# An antibody Fv against a chagasin domain protein

The target is the proteinase inhibitor I42 chagasin domain-containing protein from the Bacteroidota/Chlorobiota group.

Target sequence: MENIFTISIDDIKSLMNSDKKEFVVYKNQYKKLKISSTLSPKTTGVMIWKKSQYELMLNCSRQGGCGAKSLNLNFSLGDNFYLFDIKDFNIGSYKILYSVKDDEMIVFDLLVK

Starting Fv: VH: EVQLQESGPSLVKPSQTLSLTCSVTGDSITSDAWSWIRKFPGNKLEYMGYINYKGNTYYHPSLKSRISITRDTSKNQHYLQLSSVTTEDTATYYCANLFKGYWGEGTLVTVSA VL: DIVLTQSPATLSVTPGDSVSLSCRASQSVDSQLHWYQQKSHESPRLLIKYYLFRVSGIPSRFSGSGSGTDFTLSINSVETEDFGMYFCQQGFDVPFTFGGGTKLEIK

Here is the predicted structure of the unmutated complex.
């Protein structure tokens, strides 16, 4: 039995705008991070940023440009999920962007402890 | 609800200075960076430069001796000046917020004797 | 400067066809590759930001994929309103640059 921390995109979509969209994962309790959805993987995507780089990227608009970088983490792709090794994350704060169907991008926080 | 509108002369003689105004409504120009882009005959787009939220500018190296971008925050306008124009400067000129994807309608400027 | 090379230059298709447009960068632009549509006599319209994320109001038949230097815009079942020019644009490093465009036209 693997220790898998699961984030369901469908559950996040049911949250009200005022609800906190933050998840906390402890590296000593979980081996895998699973992000799952009912959508086909070929119509969705995922992008991961260190929080500091995400904030730099947002500030680029005001400044006119900068070289902010997302993370290029390895993952396994299943029928309706992305699977990451928790050990590939350093301790810290992350922004996760998930592409869903029509007119929605879901942004949520991940805190790795 | 953010709208951008270019204004200025449609015909400029060689060696003169091209002067354009971008009027912005629905947002303050001091909250973001604002760019000028031009489209040549044949559909080639060229980024010309920006003025950022602090009033600092960036200019494309090929234009830096001839270009000036300024603003008037009380009028919520920014301005393009391109000196010593030639017929090769004939293009449709756009003002834009490039990172948010807001573009003006564009204005054709013809440089002709 | 980062050069963006788009191919093909022209696509002639019948409504209902599915197409893919290519954009290749001369060096990595990370995730900062964006797709625009420009119809005749209109301003550019942002379709896809950060190569992957469809802008609000853009139909689901538009999708983006790629990484680093190789990017694709896909249109599933082209509609008559989709004909026009398509440009990629990198926002990673100044000067920001645009591809030469792909013209999507009716056969």
């Amino acid at each position: 039995m693997e220790n898998i921390f699961t984030i369901s995109i469908d559950d996040i979509k049911s949250l009200m705008n005022s609800d906190k969209k933050e998840f906390v994962v402890y590296k000593n309790q979980y081996k895998k991070l699973k992000i799952s959805s009912t959508l086909s993987p070929k119509t969705t995507g995922v992008m991961i940023w260190k929080k500091s780089q995400y904030e730099l990227m947002l500030n680029c608009s005001r400044q006119g440009g900068c070289g902010a970088k997302s993370l290029n983490l390895n993952f396994s792709l299943g029928d309706n999920f992305y699977l990451f090794d928790i050990k590939d994350f350093n301790i810290g704060s992350y922004k996760i962007l998930y592409s869903v169907k029509d007119d929605e991008m879901i942004v949520f926080d991940l805190l790795v402890k | 609800e953010v709208q951008l509108q270019e204004s200025g002369p449609s015909l400029v003689k060689p060696s003169q200075t091209l002067s354009l105004t971008c009027s912005v409504t629905g947002d303050s120009i001091t909250s973001d960076a604002w760019s000028w882009i031009r489209k040549f005959p044949g559909n080639k787009l060229e980024y010309m430069g920006y003025i950022n939220y602090k009033g600092n500018t960036y200019y494309h190296p090929s234009l830096k001796s001839r270009i000036s971008i300024t603003r008037d925050t009380s009028k919520n306008q920014h301005y393009l000046q391109l000196s010593s124009v030639t017929t090769e400067d004939t293009a449709t000129y756009y003002c834009a917020n490039l990172f948010k994807g807001y573009w003006g309608e564009g204005t054709l400027v013809t440089v002709s004797a | 400067d980062i050069v963006l090379t788009q191919s093909p230059a022209t696509l002639s298709v019948t409504p209902g066809d599915s197409v893919s447009l290519s954009c290749r960068a001369s060096q990595s632009v990370d995730s900062q590759l964006h797709w625009y549509q420009q119809k005749s006599h209109e301003s550019p319209r942002l379709l896809i930001k950060y190569y992957l994320f469809r802008v609000s109001g853009i139909p689901s038949r538009f999708s983006g994929s790629g990484s680093g230097t190789d990017f694709t815009l896909s249109i599933n079942s082209v509609e008559t309103e989709d004909f026009g020019m398509y440009f990629c644009q990198q926002g990673f490093d100044v000067p920001f640059t645009f591809g030469g465009g792909t013209k999507l036209e009716i056969k």

Every structure and outcome here is a computed prediction, and none comes from a laboratory measurement.

## Light CDR-L2 and CDR-L3

The first variant, light L52W (numbering runs sequentially along each chain), is expected to hurt. Light Leu52 rests against target Gly45, whereas tryptophan also reaches Val46, Met47, Leu97, Ser99 and Met105. The wider contact brings no benefit, perhaps because the bulky ring fits awkwardly. The starting design remains the incumbent, the best so far.

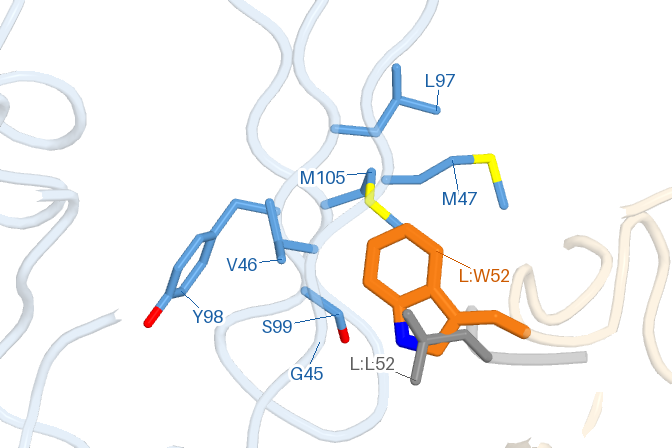
Light L52W near target Gly45, Met47 and Met105, with the old side chain gray, the new one orange and target residues blue. In every panel, a dashed line is a polar contact in that particular model; only those that persist from model to model count as bonds in the text.

Light F96L is expected to make little difference and is not kept. Light Phe96, in CDR-L3, lies against target Gly64, which leucine only grazes. Heavy Asn52 also loses its hydrogen bond to the target Gln63 backbone, yet neither loss carries an evident cost.

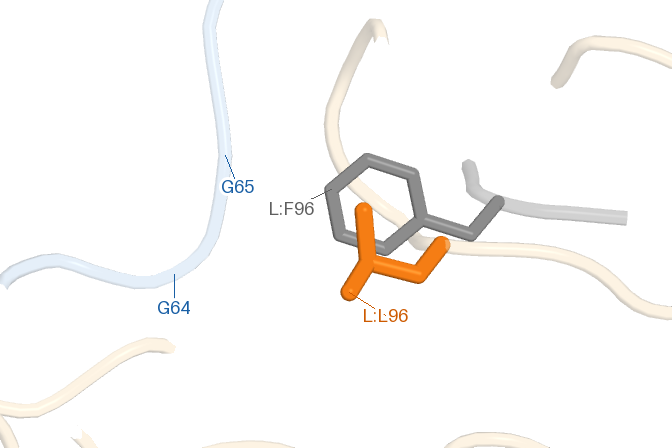
Light F96L beside target Gly64 and Gly65.

Light V55M comes out neutral, so the incumbent stands. Neither valine nor methionine keeps a steady contact with the target from this CDR-L2 position, which plausibly explains the indifference.

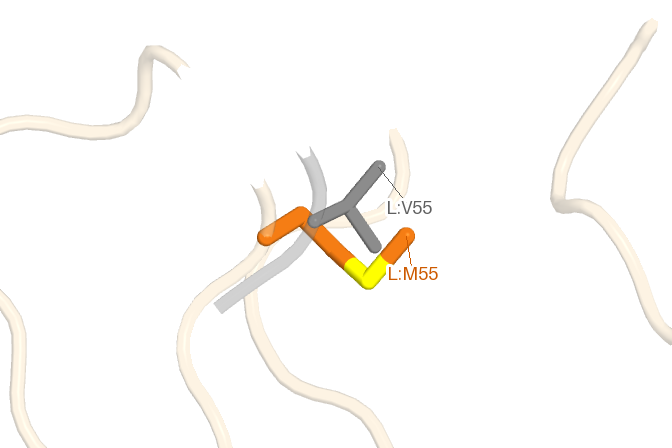
Light V55M, with no target residue close enough to draw.

Light L52D is expected to hurt badly. Leucine touches target Gly45, but the aspartate variant cannot be placed reliably, leaving no contacts to interpret. A charge may be costly beside the largely nonpolar target strands here.

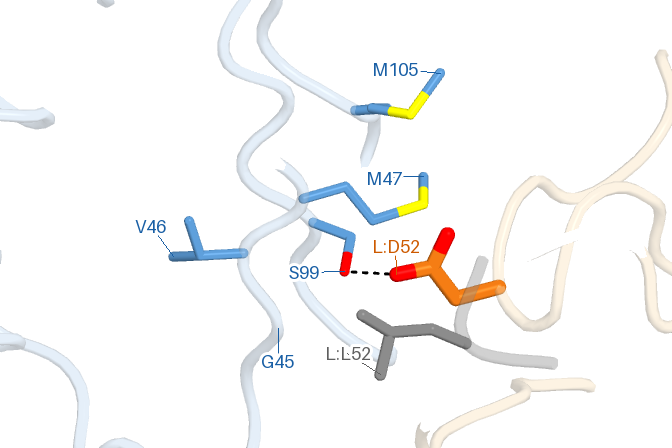
Light L52D near target Gly45, Val46 and Met47.

Light F96Y is expected to help, and becomes the incumbent. Tyrosine keeps the ring against target Gly64 and adds a hydrogen bond to its backbone, which glycine leaves accessible. That bond may outweigh two losses: the backbone hydrogen bond between heavy Ala33 and target Ser61, and light Phe92's contact with target Gly67.

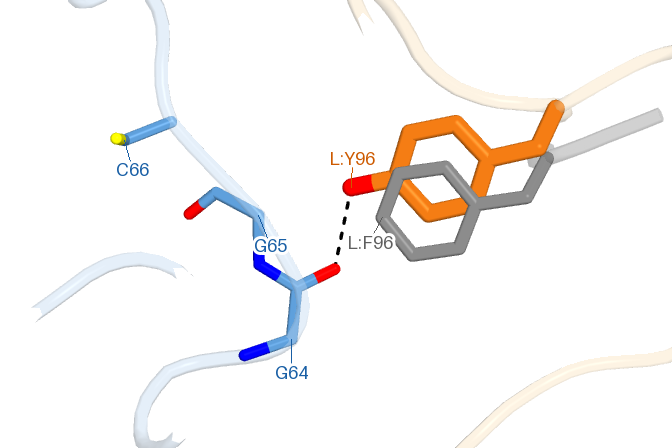
Light F96Y beside target Gly64, Gly65 and Cys66.

## Around target Ser61, Gly45 and Gln63

With heavy F99Q, the change is expected to hurt. Heavy Phe99, in CDR-H3, covers target Ser61, Gly64 and Gly65, while glutamine reaches only Ser61. Heavy Ala33 regains its bond to that serine and light Ser31 meets target Met47, but these do not compensate. A flat ring probably suits the glycine stretch better than a flexible amide.

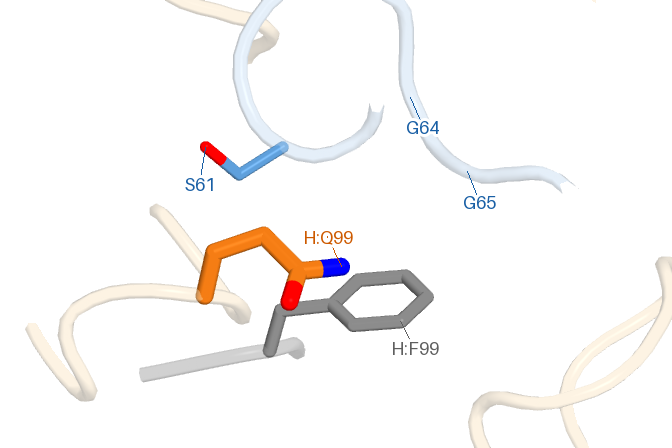
Heavy F99Q beside target Ser61, Gly64 and Gly65.

Light L52Y is also expected to hurt. In this incumbent, leucine only brushes target Gly45 and Val46, whereas tyrosine settles against Thr44 and Gly45. Together with the tryptophan and aspartate variants, this suggests a preference for a nonpolar side chain of moderate size.

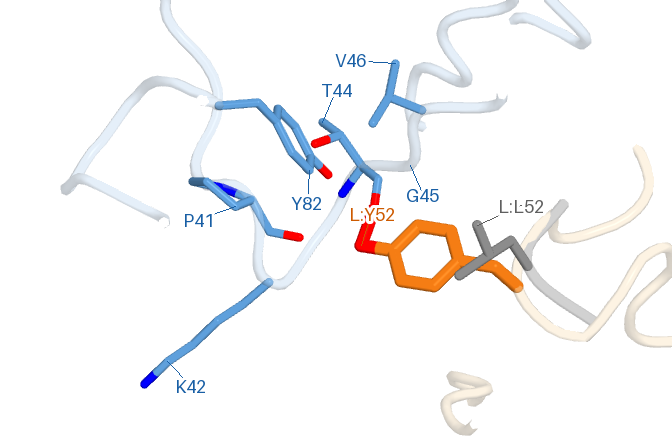
Light L52Y near target Thr44, Gly45 and Val46.

Heavy N52I is expected to hurt severely. Heavy Asn52, in CDR-H2, sits against target Gln63 and hydrogen bonds to its backbone; with isoleucine, no dependable arrangement of the complex emerges. The same bond disappears harmlessly in light F96L, so isoleucine's branched, nonpolar bulk may matter beyond the missing bond.

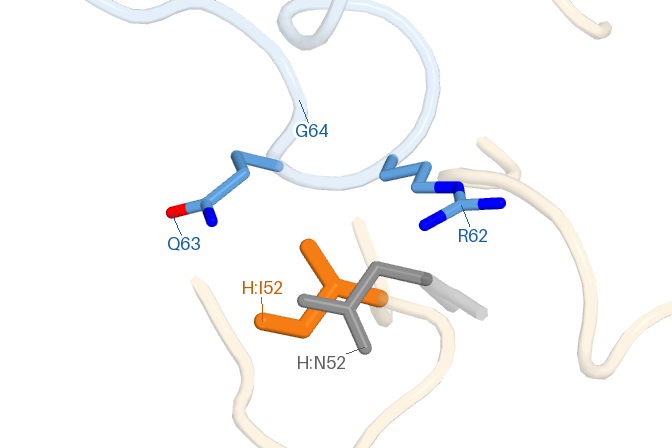
Heavy N52I near target Arg62, Gln63 and Gly64.

## Light CDR-L1 and CDR-L2

The mutation light D30N is expected to help and is carried forward. Both residues touch target Lys69 and hydrogen bond to the Ser70 backbone, but asparagine adds a bond to the Ser70 side chain that the incumbent lacks. Light Phe92 also recovers its contact with target Gly67. An amide can donate as well as accept hydrogen bonds, which may be worth more here than a negative charge near lysine.

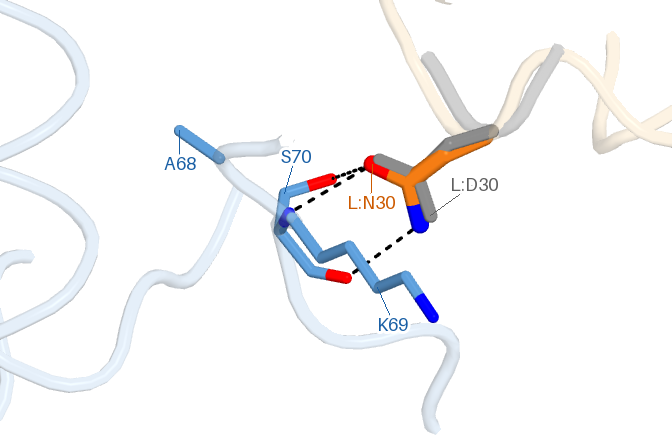
Light D30N beside target Ala68, Lys69 and Ser70.

Light F53W, too, is expected to help, and joins the incumbent. Phenylalanine contacts target Met47, Leu97, Ser99 and Met105. Tryptophan keeps Leu97 and Met105, gives up the others and reaches target Tyr54. The larger ring may fit this hydrophobic patch better, though the contacts alone do not settle why.

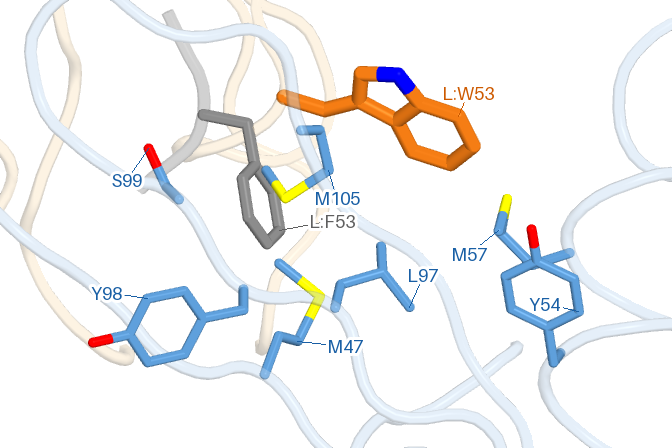
Light F53W among target Met47, Tyr54, Leu97 and Met105.

Light S31G is expected to hurt, so serine stays. Light Ser31 hydrogen bonds to target Ser70, while glycine makes no lasting contact. Light Asn30 also loses its bond to the Ser70 backbone, and light Phe92 leaves target Lys69, although light Trp53 gains target Met47. Besides removing a hydroxyl, glycine may loosen the loop.

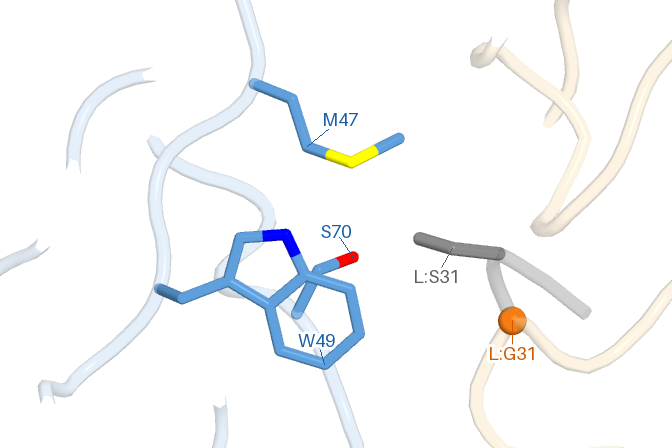
Light S31G near target Met47, Trp49 and Ser70.

The variant carrying light Q32Y takes over as incumbent, since this mutation is expected to help. Glutamine hydrogen bonds to the backbone of target Cys66 and Ala68. Tyrosine retains only the Ala68 bond but lies against target Trp49 and Ala68, and light Asn30 now nestles against target Ser70. The added packing plausibly repays the lost bond.

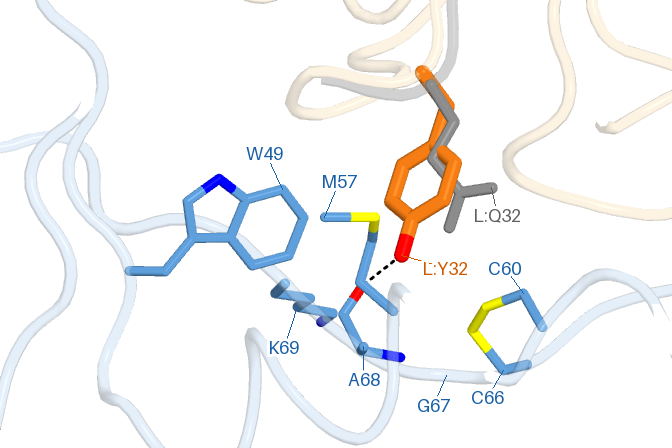
Light Q32Y beside target Trp49, Cys66 and Ala68.

Light N30L is expected to hurt a great deal. Leucine still touches target Lys69 but gives up all of asparagine's contacts with Ser70. Elsewhere, heavy Phe99 loses target Cys60 and light Phe92 loses target Lys69. Asparagine, aspartate and leucine are similar in size, so their order of preference likely reflects hydrogen bonding.

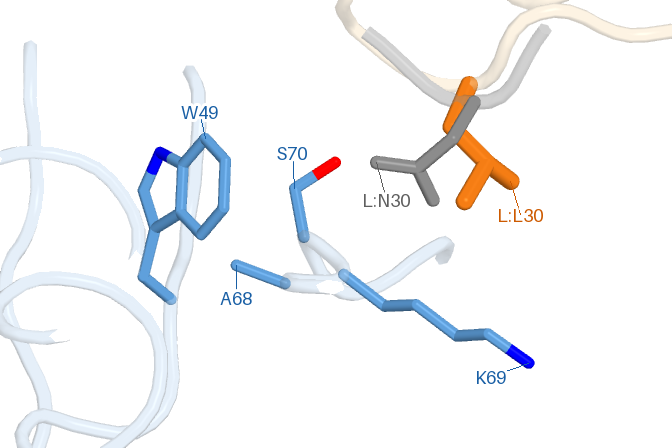
Light N30L near target Lys69 and Ser70.

## The heavy chain at target Ser61 and Arg62

Heavy Y53L is expected neither to help nor to hurt, and tyrosine is retained. Either residue contacts target Arg62 and Gln63 and forms a backbone-to-backbone hydrogen bond with Arg62, which needs no particular side chain. Shifts elsewhere seem to cancel: for example, heavy Ala33 gains a bond to target Ser61 as heavy Asn97 loses one.

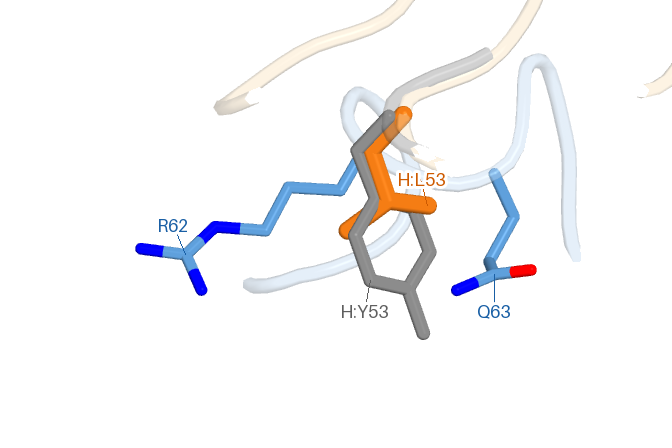
Heavy Y53L beside target Arg62 and Gln63.

Heavy D32G is expected to hurt, leaving the incumbent unchanged. Heavy Asp32, in CDR-H1, presses against target Ser61 and Arg62, hydrogen bonding to the serine and to the arginine's backbone. Glycine scarcely reaches either. Heavy Ala33 trades its Arg62 contact for a backbone bond with Ser61, heavy Asn97 loses its Ser61 bond, and heavy Phe99 leaves target Gly65. The aspartate appears to anchor this end of the target helix.

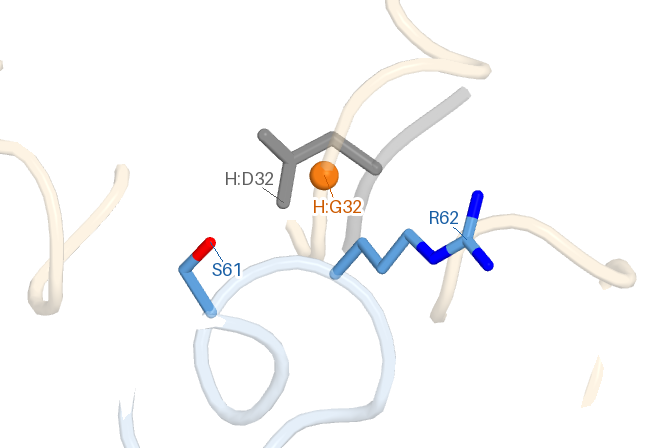
Heavy D32G beside target Ser61 and Arg62.

## The whole interface

The best design carries light F96Y, D30N, F53W and Q32Y, with the heavy chain unchanged. Together these mutations are expected to help greatly relative to the start, and the interface is predicted with confidence.

Final Fv: VH: EVQLQESGPSLVKPSQTLSLTCSVTGDSITSDAWSWIRKFPGNKLEYMGYINYKGNTYYHPSLKSRISITRDTSKNQHYLQLSSVTTEDTATYYCANLFKGYWGEGTLVTVSA VL: DIVLTQSPATLSVTPGDSVSLSCRASQSVNSYLHWYQQKSHESPRLLIKYYLWRVSGIPSRFSGSGSGTDFTLSINSVETEDFGMYFCQQGFDVPYTFGGGTKLEIK

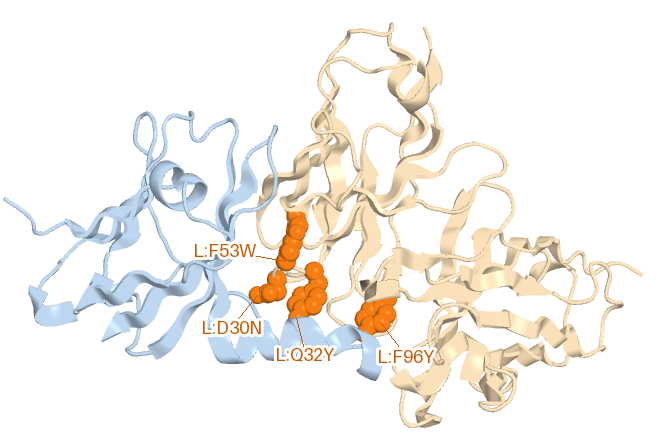
The final complex, with the target pale blue, the binder pale orange and side chains that differ from the start as orange spheres.

The predictions favor a binder that offers hydrogen bonds along target Ser61 to Ser70, especially to the backbone. Short polar side chains suit heavy Asp32 at target Ser61 and Arg62, heavy Asn52 at target Gln63, and light Asn30 and Ser31 at target Ser70. Aromatic rings suit the small residues in between: heavy Phe99 covers target Gly64 and Gly65, while light Tyr96 and Tyr32 bond to the backbone of target Gly64 and Ala68, respectively.

On the target strands around Met47, Leu97 and Met105, the predictions favor a large ring at light position 53 beside a modest leucine at light position 52. Heavy position 53 and light position 55 each tolerate the one replacement tried. The changes to avoid are large rings or aspartate at light position 52, nonpolar replacements for heavy Asn52 or light Asn30, glutamine for heavy Phe99, and glycine for heavy Asp32 or light Ser31.